# Fitting a minibinder to an ArsR-family regulator

The surface our binder covers is a stretch of helices, loops and short strands on a bacterial DNA-binding transcriptional regulator of the ArsR family. The binder is a helical protein of 75 residues.

Target: MAQYSAELDGVFVALADPTRRGVIRRLGQGPTSVGDLAREFPMTLPSFMKHVRTLESNGLIHTVKSGRVRTCVLNRERLALVDDWLGEQRRLWEARTDRLERLVTEHLATEHLVAEQPVTEQPVTEQPVTERLIDDPEENR

Starting binder: MSALEDFFRDLLRDFMPPIKRRLRRSGGRVTQDEAVDYIAAYLRAYGDDEAYDFFVDQFYDDEDEFYALLAEFRR

Backbone model:
Amino acid sequence: MAQYSAELDGVFVALADPTRRGVIRRLGQGPTSVGDLAREFPMTLPSFMKHVRTLESNGLIHTVKSGRVRTCVLNRERLALVDDWLGEQRRLWEARTDRLERLVTEHLATEHLVAEQPVTEQPVTEQPVTERLIDDPEENR
Amino acid sequence: MSALEDFFRDLLRDFMPPIKRRLRRSGGRVTQDEAVDYIAAYLRAYGDDEAYDFFVDQFYDDEDEFYALLAEFRR
């Protein structure tokens, strides 16, 4: 948990810049040399290299050297940390919301059952009150 | 002598007159970052692709040594 937090923080730091997000988007199309990548961004070489170093130090890219060419490669698994964290937050919120909806639905169904209990001998199309009234997973189940 | 130092010396010797005139006329008003960018732009326009790629790779690997050599040249 603590290690995920530190790595996750690094990913958020790396993503908190439009140039670095642009580099990530470009590398999503495939590996590219540092030199070619630098040509695509309108800034000085030293300024651009600071962004590349920030991405590499936070694990969002790695570089591979072959001869005189240094190629940048996106680390897609590191990006998954943010996706995983956001997904977990959404799942937890959805579970809490679903519980509240069930409590409200059960309250309304209980009030409805009480109001309909005066028709205790309704043989025509009878549904068992507690179980059969909850057939629909979205609202009545 | 390191491969970077050899490359840097050869670079400055072979492409130096326009770069050196630019840097000296500025009287130090050109920052080291701007000087690196001038060299990179020059290699992009007039060097071959291998010289540019080597320059970029070496600047990424050893920025401090690169700046030290550049400062030595600009004196």

Nothing here is measured: the structures are modelled, and the effect of each sequence change is inferred from those models. Each mutant is compared with the best design so far, called the reference. Substitutions are always in the binder, and target residues are labelled as such.

## Helix 3 and its neighbours

Problem: Binder A40 rests on target L45, and E63 forms a salt bridge with target R53. What do A40→Q and E63→M do?

Solution: The mutant is a poorer predicted binder. Q40 still touches target L45, but M63 only grazes the surface. Binder F59 also loses its backbone hydrogen bond to target R53, and D61 its bridge to target K65. Together, these losses may explain the drop.

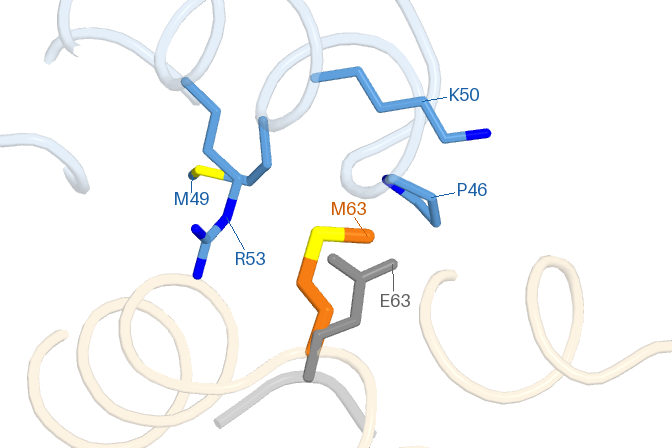
E63→M near target P46, M49 and R53, with the old side chain gray, the new one orange and target residues blue. Here and below, any dashes link polar atoms that lie close in one sampled model; the text follows the consensus of the predictions, so the two can differ.

Problem: Binder D53 touches target V69, while Y60 lies against target M49, V52, R53 and R70 and hydrogen-bonds to target E56. How do D53→K and Y60→V fare?

Solution: Predicted binding is far poorer, and the model cannot place the binder reliably. Valine is probably too small to replace the ring, and lysine may be unwelcome on an arginine-rich surface.

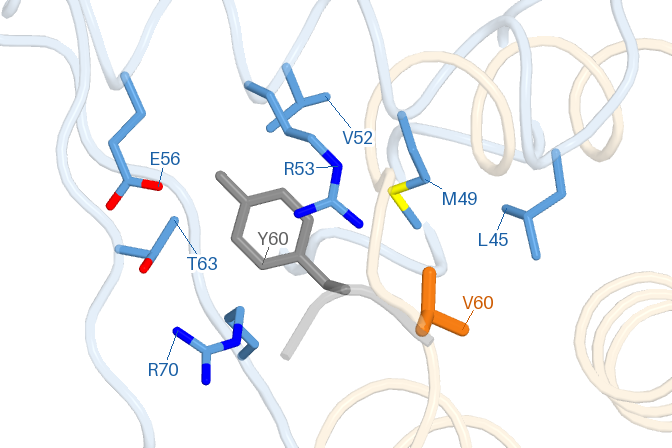
Y60→V, laid onto the reference's pose, with target M49, V52, R53, E56 and R70.

Problem: Binder L4 has no consistent partner, and D53 touches target V69. What follows from L4→E and D53→E?

Solution: This better predicted binder becomes the reference. E4 finds no partner, but E53 keeps its contact and hydrogen-bonds to target S33, despite the like charge of target D36 nearby. Glutamate's extra reach plausibly helps.

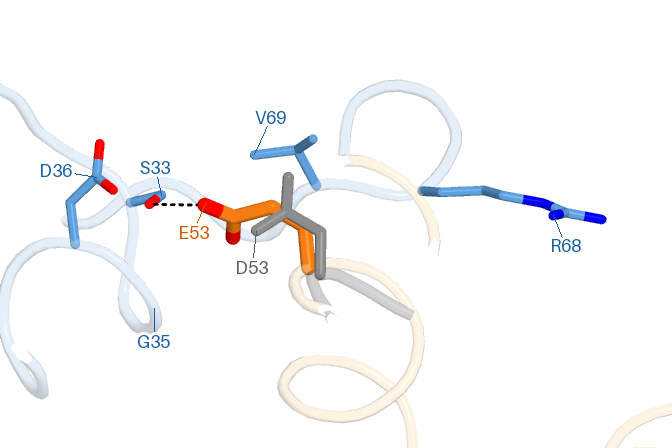
D53→E beside target S33, D36 and V69.

Problem: Binder E53 bonds to target S33, and D61 pairs with target K65 and R70. What about E53→M with D61→S?

Solution: We get a poorer predicted binder. M53 settles against target G35 and D36, while S61 hydrogen-bonds to target R70. Losing the serine bond and the salt bridges probably outweighs these new contacts.

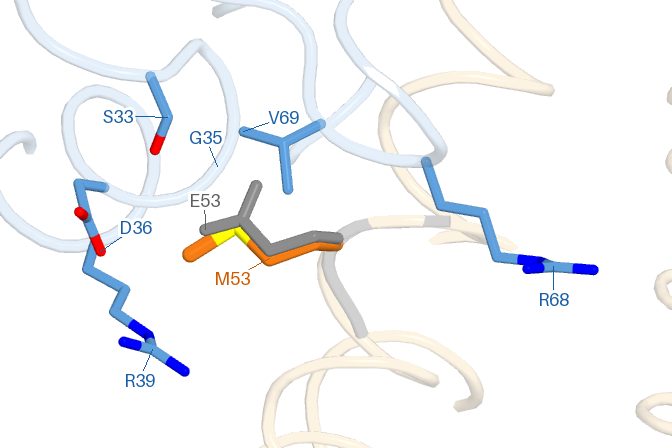
E53→M with target S33, G35, D36 and V69.

Problem: Binder E53 reaches target S33 and V69, and Y60 spans target M49, V52, R53 and R70. How do E53→D and Y60→H compare?

Solution: They give a much poorer predicted binder. D53 loses both partners yet stays near the negative target D36. H60 hydrogen-bonds to target E56 and R70 but leaves V52 and R53, suggesting that polar bonds cannot replace tyrosine's breadth.

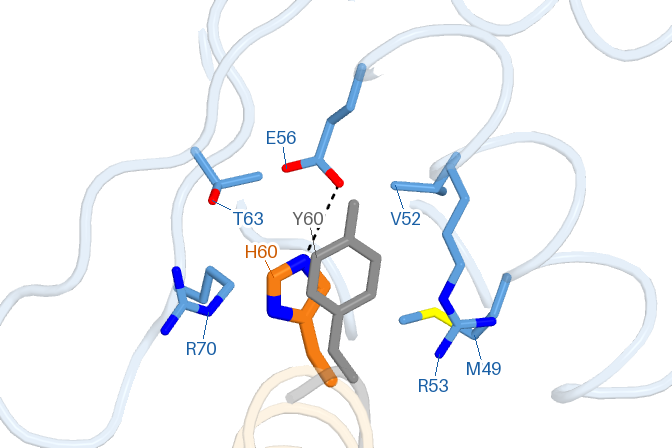
Y60→H among target M49, V52, R53, E56 and R70.

Problem: Binder F59 covers target P46 and M49, and E53 bonds to target S33. What if F59→Y accompanies E53→D?

Solution: The result is a poorer predicted binder. Y59 keeps its neighbours and adds target L45. D53 bridges to target R39 but again misses S33, which may be the cost.

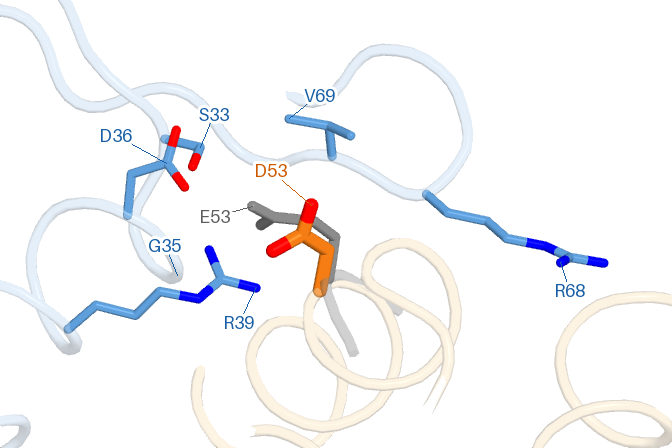
E53→D near target S33, D36 and R39.

Problem: Binder V56 nestles against target V34, G35 and M49, and D57 pairs with target K65 and R70. What do V56→I and D57→Q bring?

Solution: Predicted binding is poorer. I56 keeps valine's neighbours and touches target L45. Neutral Q57 hydrogen-bonds to the backbone of target G67 but gives up both salt bridges, a likely penalty.

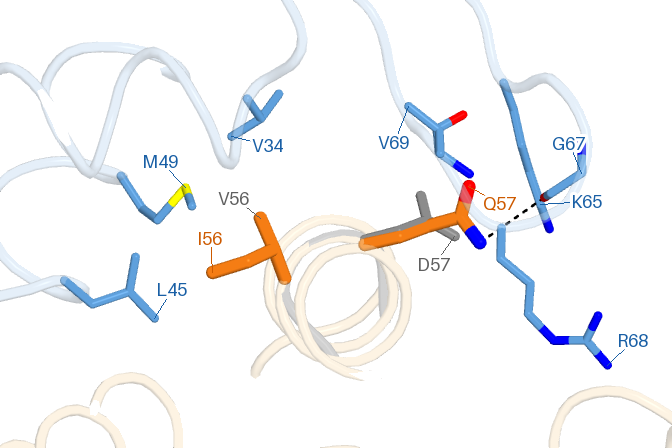
V56→I and D57→Q with target V34, L45, M49, K65 and G67.

Problem: Binder Y52 touches target G35 and R39, hydrogen-bonding to the glycine's backbone, and F54 leans on target R68. What happens with Y52→D and F54→W?

Solution: Predicted binding is essentially unchanged, so the reference stays. W54 still meets target R68, while D52 has no lasting contact. The tyrosine seems dispensable, unless tryptophan compensates.

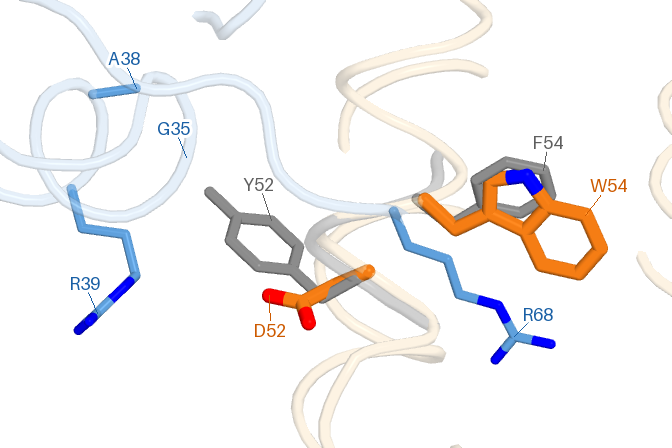
Y52→D and F54→W near target G35, R39 and R68.

## Helix 1 and the hydrophobic centre

Problem: Neither F7 nor Y46 of the binder touches the target consistently. What comes of F7→D and Y46→E?

Solution: The mutant is a better predicted binder and takes over as the reference. D7 forms a salt bridge with target R68, and binder E4 pairs with target K65, which D61 releases. E46 makes no steady contact. Helix 1 appears to benefit from matching this basic patch.

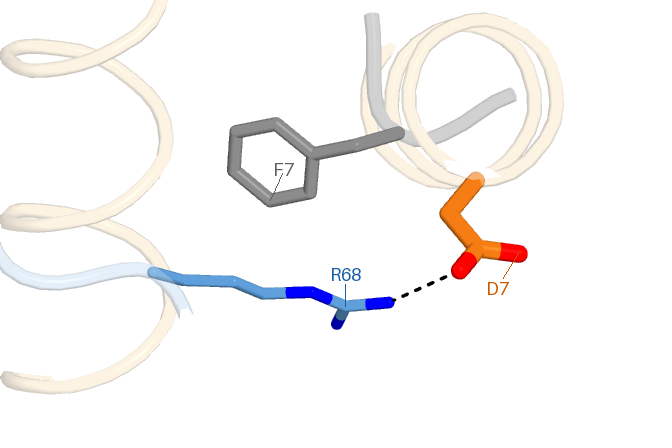
F7→D beside target R68, with the old binder laid onto the new pose.

Problem: Binder V56 sits among target V34, G35, L45 and M49, and F59 covers target P46 and M49. How do V56→E and F59→V fare?

Solution: This is a far poorer predicted binder. E56 hydrogen-bonds to the backbone of target G35 but loses V34 and L45, and V59 leaves target P46. A charge in this greasy hollow is probably costly, as may be the missing ring.

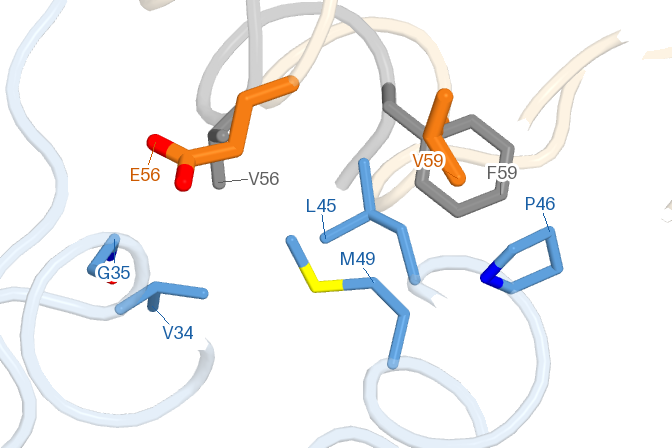
V56→E and F59→V with target V34, G35, L45, P46 and M49.

Problem: Binder Y52 lies on target G35 and R39, next to V56 in its hollow. What do Y52→W and V56→F do?

Solution: Predicted binding becomes much poorer, although both rings keep the old partners and F56 adds target A38. Binder R44 slips off target R39. Crowding is possible, but the contacts offer no clear explanation.

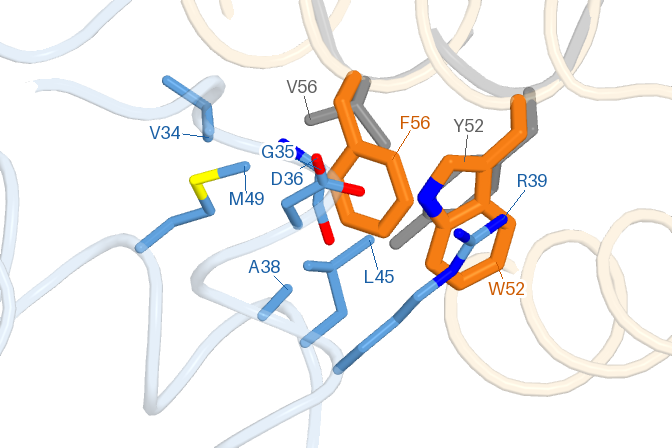
Y52→W and V56→F among target V34, G35, A38, R39, L45 and M49.

Problem: Binder D37 touches target T44 and hydrogen-bonds to the backbone of target L45, while Y60 bonds to target E56. What about D37→S with Y60→L?

Solution: Together they make a poorer predicted binder. S37 merely brushes the target. L60 retains much of the packing but loses target E56 and T63, so missing hydrogen bonds at either position could be responsible.

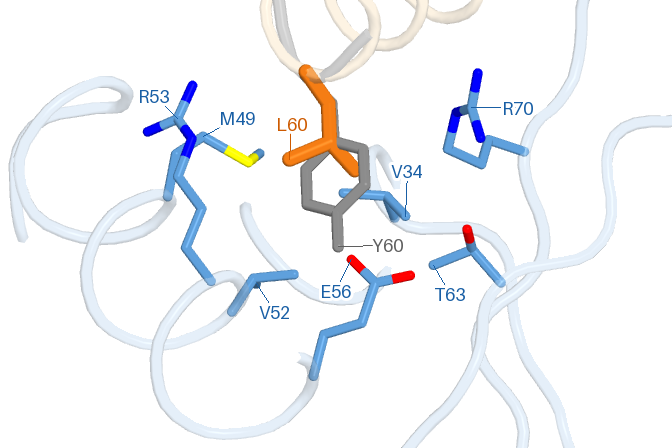
Y60→L with target V34, M49, V52, R53, E56 and T63.

## Around the charged rim

Problem: Binder E50 has no regular partner, and E63 pairs with target R53. How do E50→R and E63→D compare?

Solution: The mutant is about as good a predicted binder, and the reference stands. R50 stays unengaged, and D63 touches target R53 without a salt bridge, suggesting that this bridge is optional.

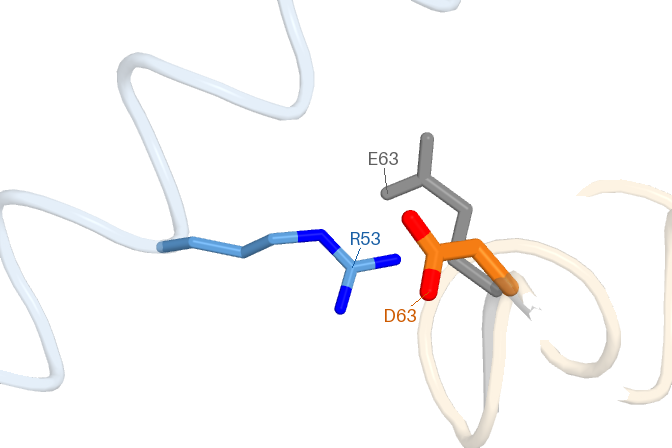
E63→D beside target R53.

Problem: Binder E4 pairs with target K65, and F59 rests on target P46 and M49. What follows from E4→H and F59→Q?

Solution: A poorer predicted binder emerges. H4 hardly reaches the lysine, and Q59 loses the proline. Either the lost charge pair or the reduced hydrophobic cover could account for it.

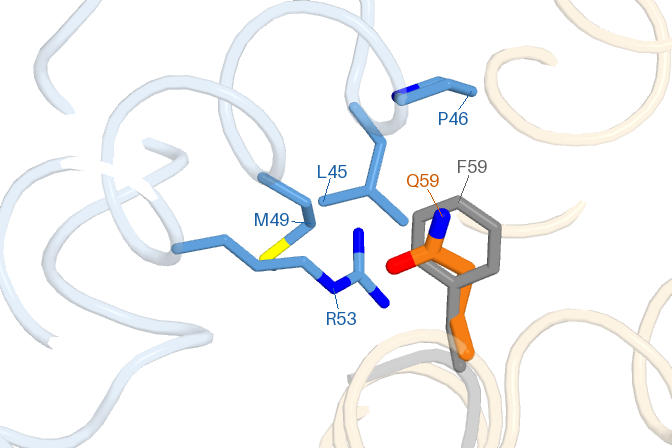
F59→Q near target L45, P46, M49 and R53.

Problem: Binder D57 bridges target K65 and R70, and E63 pairs with target R53. What happens with D57→E and E63→D?

Solution: The mutant is a far poorer predicted binder. E57 keeps both bridges, while D63 loses steady contact. Since E63→D is tolerated alongside E50→R, suspicion falls on the longer side chain at 57, though its contacts do not reveal why.

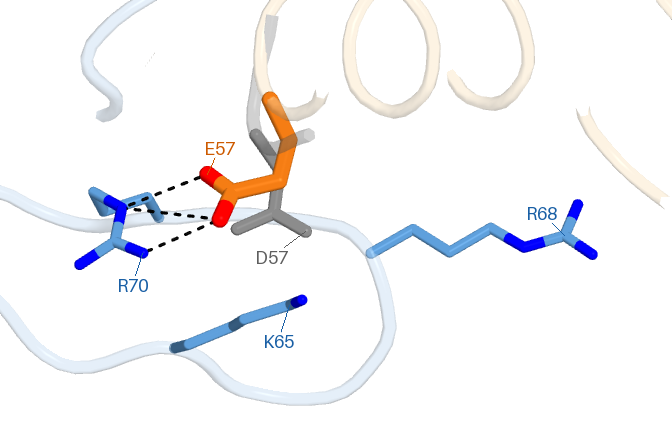
D57→E with target K65, R68 and R70.

Problem: Binder E4 pairs with target K65, and D33 touches target P46. What do E4→D and D33→A bring?

Solution: Predicted binding holds level, and the reference is kept. Both residues retain their partners, so position 4 seems to accept either acid, and 33 may need no charge.

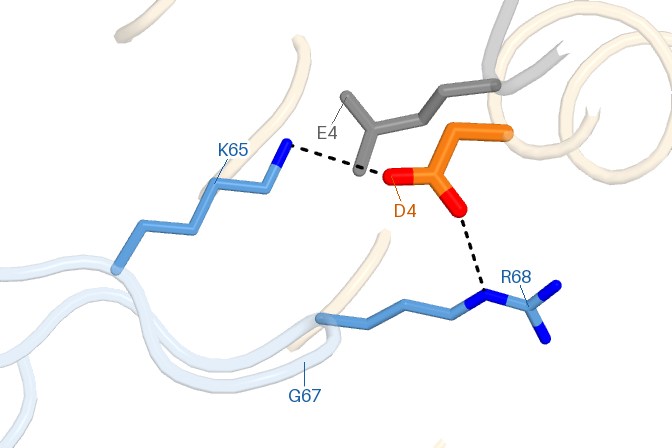
E4→D near target K65, G67 and R68.

Problem: Binder R44 presses against the like-charged target R39, which pairs with binder D49. How do R44→I and D49→Y fare?

Solution: They yield a better predicted binder, which becomes the reference. I44 packs against the arginine, while Y49 only skims it. Relief of charge repulsion plausibly outweighs the lost bridge, though neither substitution is tested alone.

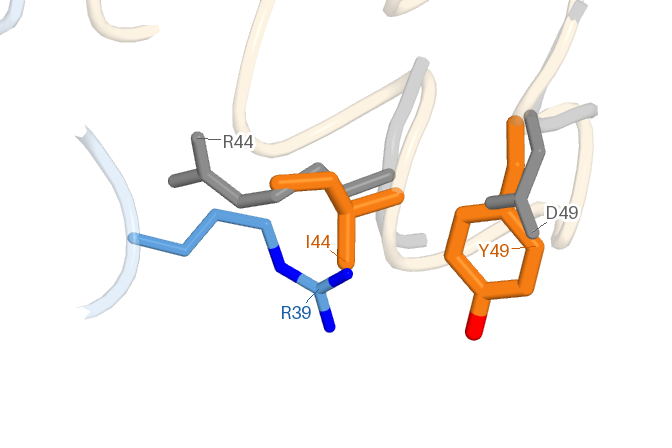
R44→I and D49→Y beside target R39.

## What this surface wants

The best design carries L4→E, F7→D, R44→I, Y46→E, D49→Y and D53→E. It is a far better predicted binder than the start, with a confidently modelled interface.

Final binder: MSAEEDDFRDLLRDFMPPIKRRLRRSGGRVTQDEAVDYIAAYLIAEGDYEAYEFFVDQFYDDEDEFYALLAEFRR

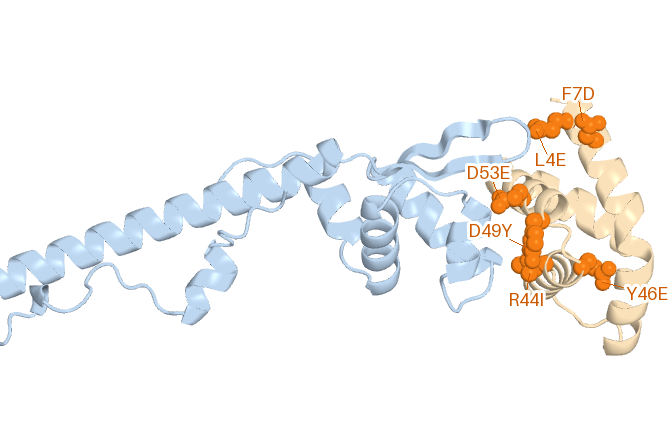
The final complex, with the target pale blue, the binder pale orange and side chains that differ from the start as orange spheres.

Because substitutions come in pairs, preferences at single positions remain inferences. The predictions favor a hydrophobic centre on binder helix 3: a compact valine at 56 against target V34, L45 and M49, phenylalanine at 59 over target P46, and tyrosine at 60, combining broad packing with a hydrogen bond to target E56.

Around that centre, they favor acids at binder 4, 7, 57 and 61, facing target K65, R68 and R70. Length seems to matter at 57, where aspartate is preferred, and at 53, where glutamate reaches target S33. Binder D37 supplies a hydrogen bond to the target backbone, while positions 33, 52 and 63 look more forgiving.

The models argue against charge or bulk at binder 56, smaller side chains at 59 and 60, and a positive residue at 44 facing target R39.